Designing a minibinder against a Branchiostoma pleckstrin homology protein

The starting design is a 93-residue minibinder that rests its second and third helices against Branchiostoma pleckstrin homology domain-containing family J member 1.

Target sequence: MRYSEKELLSLALQTPDREGKILHRMSGTKARLEGYKDRLIRLKANFLFLFKTNEQGQILEPVGAVLLERCKIQPEPKADKANVFSIALQDDPECKYYFACRSFEECTDWLTALRNASYENMRSNIMLLQSKLSRHTGQQRLQHSHIPAAGQ

Starting binder: DDEDEAFIARAQLIIERLQETLDRLRAGDPIPREELEELLAYAKDFLLASIERAAEILENSSDPERREAAERLVELASQALDLMEEIIDANDQ

Computed backbone of the complex, before any changes:
Amino acid sequence: MRYSEKELLSLALQTPDREGKILHRMSGTKARLEGYKDRLIRLKANFLFLFKTNEQGQILEPVGAVLLERCKIQPEPKADKANVFSIALQDDPECKYYFACRSFEECTDWLTALRNASYENMRSNIMLLQSKLSRHTGQQRLQHSHIPAAGQ
Amino acid sequence: DDEDEAFIARAQLIIERLQETLDRLRAGDPIPREELEELLAYAKDFLLASIERAAEILENSSDPERREAAERLVELASQALDLMEEIIDANDQ
């Protein structure tokens, strides 16, 4: 399913399935030296959206979106911080997103939610299609109407 | 349509394999982790393709035969997803 930039922004601003503050960095030497940054992340459908926030917690600007369909989501027990998980894109395996949680439980909860996102999204899409099919059934009922012959 | 029928036939085969795997898990038969992961990954990729095809048909076609194929695909996709979730639940013990 393809989304325009405008559609992605609209989706990112809807009520999320899960959100939270987290520390984030990308892979690579420059990113490792700069360290983790505070981000607000939002899980919506099969996307994880990242936002910069001000000191009051208000969203300043979007900084990224990750499609969760062809990616590998793993804990990183030997990372540079405790309670880290990563998302690696199968299409660009050198591109890894690192997220540092405040506790093991928070890390586990995010891992579970992110791994399940594609199953939940598939269920929602199936339900949407079932709804579209049900609305169409009423139109087909009129095609079975029989117009009786007048005579014998 | 030949391509629609190929999707339906593949969906039926995948459901059969998923049901066999669930039956093995419920009987207490050990299943190698690699075998289970391969089946679930294959089934997931096919489910994504099936949902996309059904959505494309319903968005772009008024042909009753194609729309009937889409309805069949949605039904099979729902069954497959149910089986996959049951397999995950049965294996997560």

Binder residues including Leu47, Ile51, Val74 and Leu81 cover a largely nonpolar helical stripe on the target: Tyr119, Met122, Ile126, Leu129 and Leu133. Alongside, binder Asp82 and Glu85 form salt bridges with target Arg123.

All structures and binding effects here are computed, not measured. Each trial mutates the template, the best binder so far, and is compared with it.

Q: What do A77H and L81I do?

A: The variant comes out far behind in the prediction, with no reliable pose. In the template, binder Ala77 and Leu81 both meet target Ile126, and the leucine also reaches Tyr119, Met122 and Arg123. Either mutation might disturb this packing.

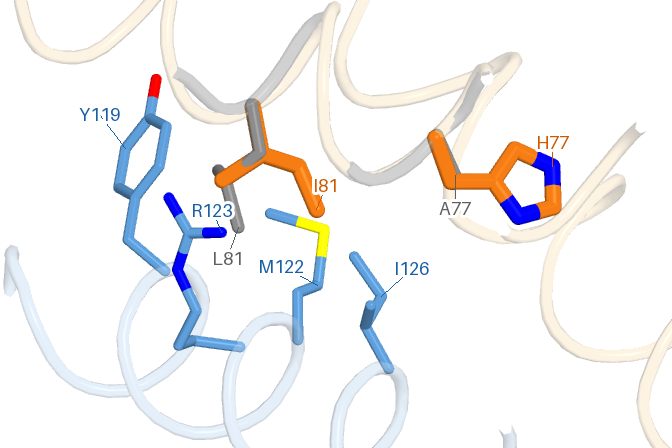
A77H and L81I laid onto the template's pose, old side chains gray and new orange, with target Tyr119, Met122, Arg123 and Ile126 in blue. Each close-up shows one of several predicted models, with close polar atoms joined by dashes; the text counts only contacts that most of the models share.

Q: How do K44H and L81Y fare?

A: They fall far behind, and the binder cannot be placed with confidence. Histidine may miss the lysine's hydrogen bond to target Ser118, or tyrosine may fit poorly where leucine sits.

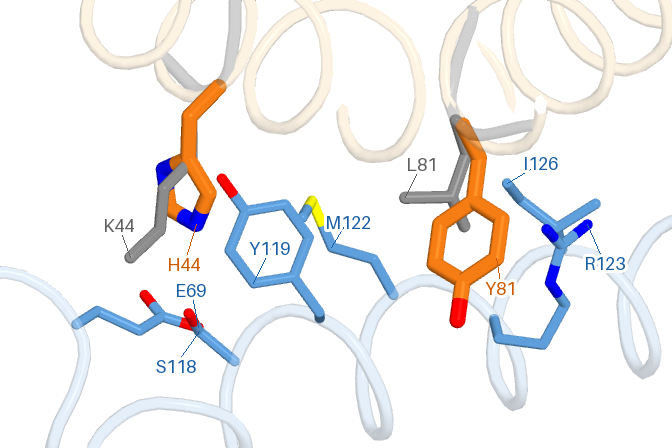
K44H and L81Y laid onto the template's pose near target Ser118, Tyr119 and Met122.

Q: What about I51K with A55M?

A: The prediction puts this pair behind. Binder Lys51 gains a salt bridge to target Glu69 but leaves Met122 and Ile126 for Asn125 and Leu129. Binder Met55, like the alanine, meets target Leu129. The charge pair probably cannot repay the lost nonpolar packing.

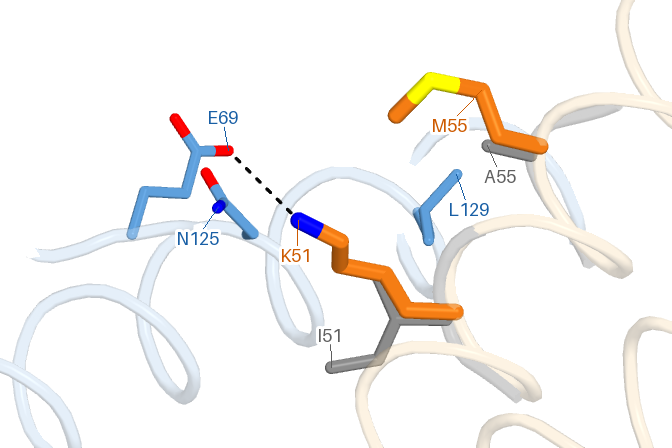
I51K and A55M near target Glu69, Asn125 and Leu129, with the old binder laid onto the new pose.

Q: What follows from K44E and R67W?

A: The variant comes out ahead and becomes the template. Binder Glu44 hydrogen-bonds to target Tyr119, replacing contacts with Ser118 and Met122. Binder Trp67 trades a hydrogen bond to target His136 for packing against it and Leu133. The pose also shifts, bringing binder Glu37 to target Arg115 and binder Arg33 to target Phe104. Neither mutation can be credited alone.

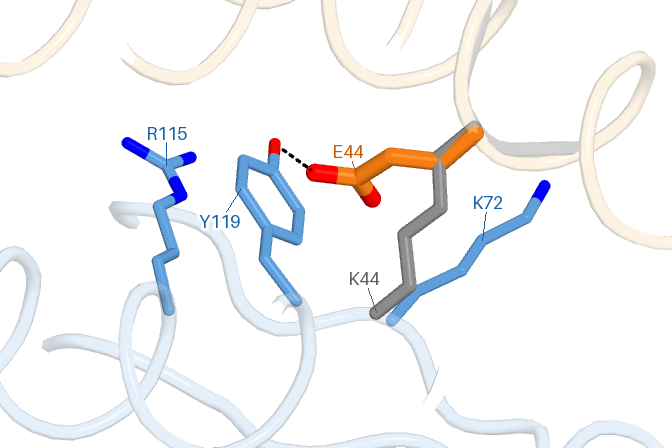
K44E near target Lys72, Arg115 and Tyr119, with the old binder laid onto the new pose.

Q: Where do E37M and D45E leave the design?

A: Behind the template in the prediction. Methionine cannot keep binder Glu37's salt bridge to target Arg115. Binder Glu45 retains the aspartate's charge but loses its bridge to target Lys72, suggesting that length matters too.

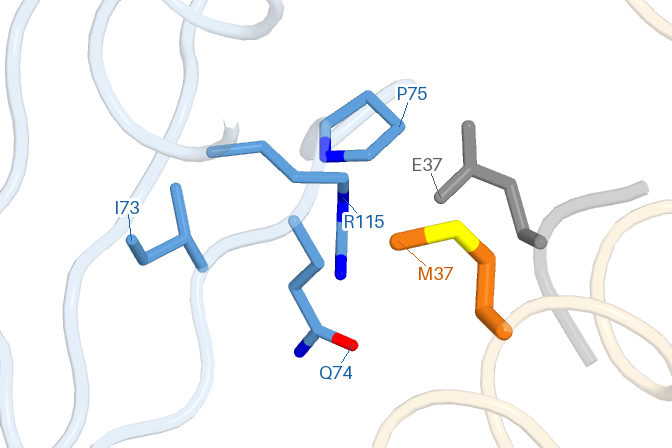
E37M beside target Pro75 and Arg115.

Q: What happens with E37P and L48I?

A: This variant comes out behind. In a shifted pose, binder Pro37 leaves target Pro75 and Arg115 for Tyr3, Leu8 and Phe47. Binder Ile48 only grazes target Met122, where leucine packs. Both losses plausibly contribute.

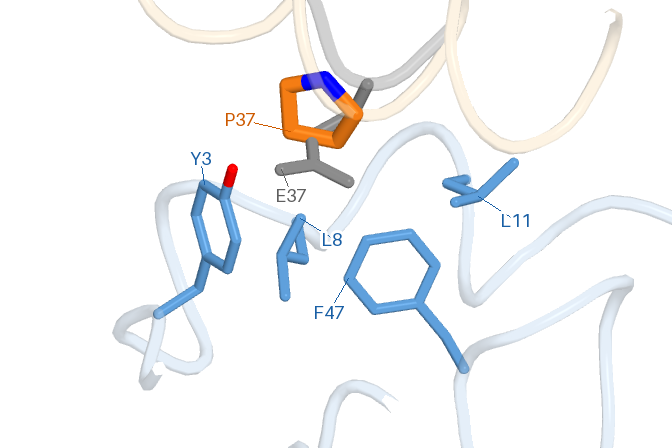
E37P near target Tyr3, Leu8 and Phe47, with the old binder laid onto the new pose.

Q: How do the charge reversals R33E and E44R compare?

A: They trail in the prediction. Binder Glu33 loses target Phe104, while binder Arg44 lies against target Tyr119 and Met122 without the glutamate's hydrogen bond. A positive charge may also be unwelcome near target Lys72 and Arg115.

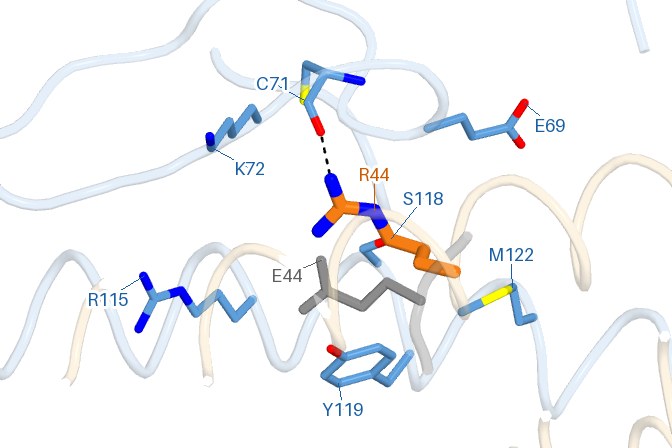
E44R among target Lys72, Arg115, Tyr119 and Met122.

Q: What is the effect of L47K and A77M?

A: The design drops far behind, and its pose is uncertain. The original side chains touch target Met122 and Ile126, respectively. Burying lysine's charge there is probably costly, though the methionine's share is unknown.

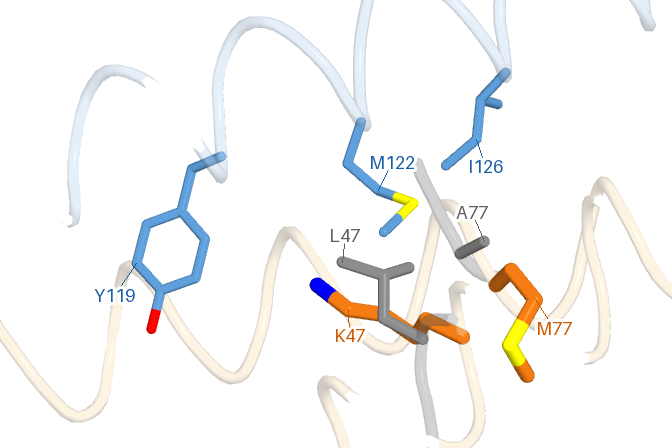
L47K and A77M with target Tyr119, Met122 and Ile126.

Q: What comes of M84L and I88V?

A: The pair comes out ahead in the prediction and joins the template. Binder Leu84 still meets target Tyr119, and binder Val88 keeps target Thr112, Arg115 and Tyr119. Binder Asp89 gains a hydrogen bond to target Asn116, so the more compact side chains may let the helix settle better.

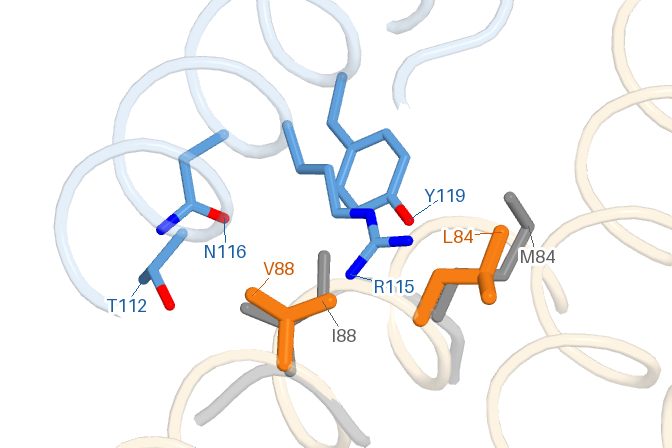
M84L and I88V against target Thr112, Arg115, Asn116 and Tyr119.

Q: How does the template take L81F and E85R?

A: The result falls behind. Binder Phe81 keeps the leucine's partners and adds target Ile126, but binder Arg85 puts a positive charge beside target Arg123. That repulsion, with packing lost elsewhere, may explain the decline.

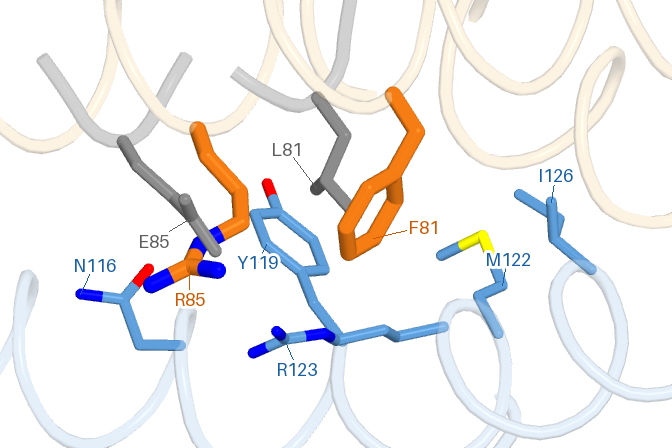
L81F and E85R near target Tyr119, Arg123 and Ile126.

Q: What do L58W and D92R bring?

A: They come out about level, so the template stays. Binder Arg92 replaces a like-charge approach to target Asp109 with salt bridges to it and Glu105. Binder Trp58 leaves target Leu129 and gains Lys132 and His136. The contacts do not explain the lack of gain.

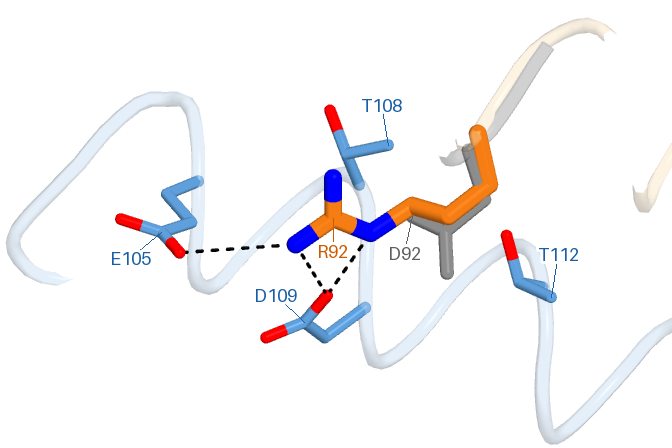
D92R with target Glu105, Thr108 and Asp109.

Q: And D45Y with A54F?

A: The prediction is about unchanged, and neither is kept. Binder Phe54 reaches target Leu129, Gln130 and Leu133, where alanine hardly makes contact. However, binder Val74 loses both leucines, and binder Tyr45 gives up the salt bridge to target Lys72. Gains and losses may cancel.

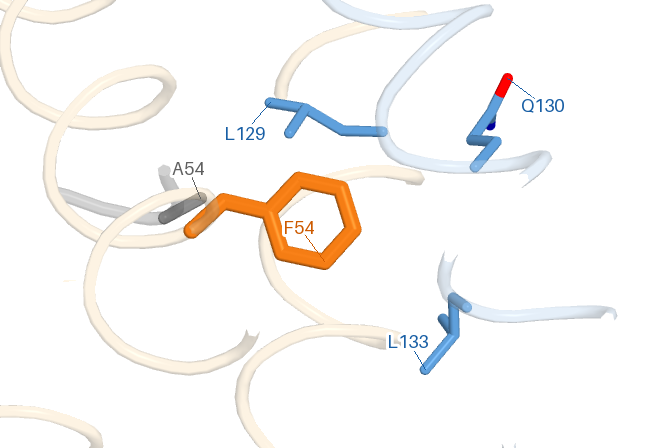
A54F against target Leu129, Gln130 and Leu133.

Q: How do L84Q and E85P perform?

A: They land far behind. Binder Gln84 loses the leucine's hold on target Tyr119. Binder Pro85 still touches that ring, but proline lacks a backbone amide hydrogen and may distort the third helix.

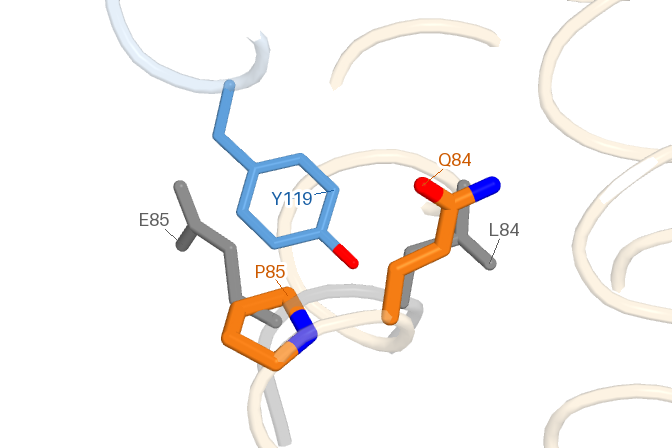
L84Q and E85P near target Tyr119, with the old binder laid onto the new pose.

Q: What results from A70Q and E85L?

A: The prediction places them far behind. The binder adopts a different pose, with its Gln70 hydrogen-bonding to target His136 and Gln140, whereas alanine merely brushes Leu133. Binder position 85 moves from target Tyr119 to Ile126. The new contacts apparently do not make up for the old arrangement.

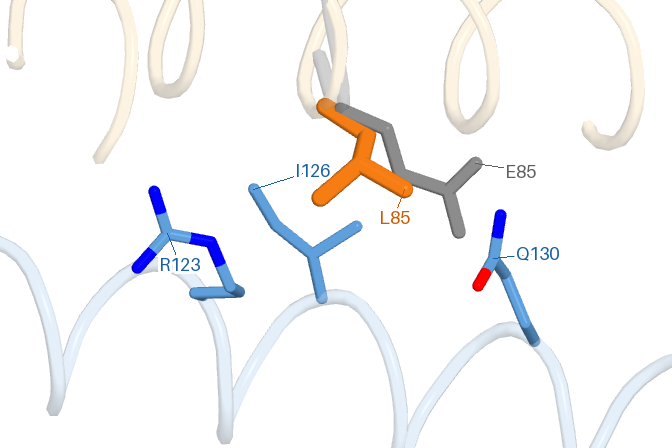
E85L near target Arg123, Ile126 and Gln130, with the old binder laid onto the new pose.

Q: Where do A77L and S78Y stand?

A: They come out ahead, and both enter the template. Binder Leu77 keeps contact with target Ile126. Binder Tyr78 exchanges serine's hydrogen bond to target Arg123 for packing across Arg123, Ile126 and Met127. Broader nonpolar coverage probably helps, though the two effects are not separated.

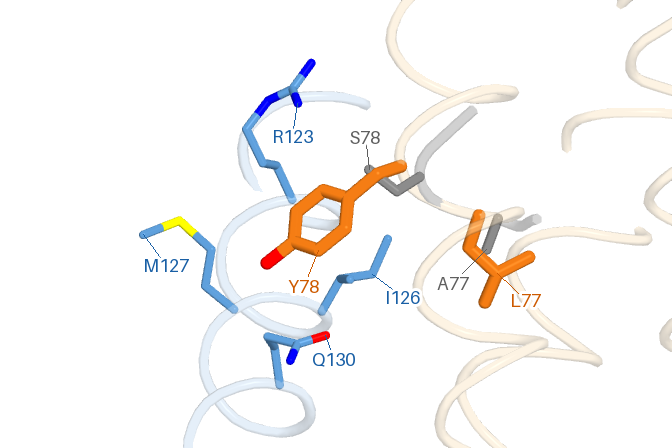
A77L and S78Y against target Arg123, Ile126 and Met127.

Q: What changes with L58I and D89E?

A: The variant runs about level and is not carried forward. Binder Ile58 retains target Leu129, Lys132 and Leu133, and binder Glu89 retains the hydrogen bond to target Asn116. Similar chemistry seems to do the same job.

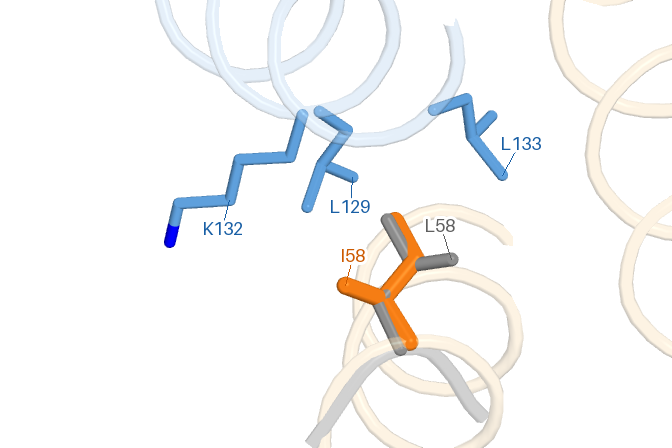
L58I beside target Leu129, Lys132 and Leu133.

The best design overall carries K44E, R67W, A77L, S78Y, M84L and I88V. It comes out far ahead of the start, with a confidently predicted interface.

Final binder: DDEDEAFIARAQLIIERLQETLDRLRAGDPIPREELEELLAYAEDFLLASIERAAEILENSSDPERWEAAERLVELLYQALDLLEEIVDANDQ

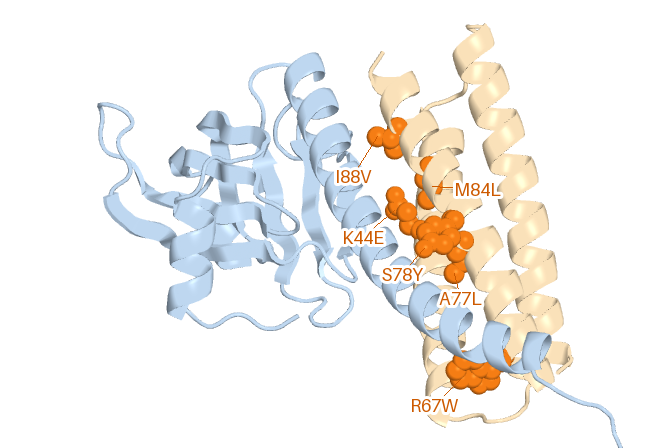
The final complex, target pale blue and binder pale orange, with side chains that differ from the start as orange spheres.

For this target, the predictions favor nonpolar coverage of the helix from Tyr119 to His136. Binder Leu47, Leu48, Ile51, Leu77 and Leu81 form the center, around target Met122 and Ile126. Compact binder Leu84 and Val88 meet target Tyr119, while binder Leu58 and Val74 meet target Leu133. Aromatic rings at binder positions 67 and 78 extend the coverage, though each is tested only with a partner mutation.

Around that core, the predictions favor acidic binder residues: Glu37, Asp45 and Glu52 for target Arg115, Lys72 and Arg70, respectively, and binder Asp82 and Glu85 for target Arg123. Binder positions 44 and 89 suit hydrogen-bond acceptors for target Tyr119 and Asn116. The disfavored variants suggest avoiding lysine in the nonpolar center, proline in the contacting helices, replacement of binder Leu81, and loss of the acids at binder positions 37 and 85.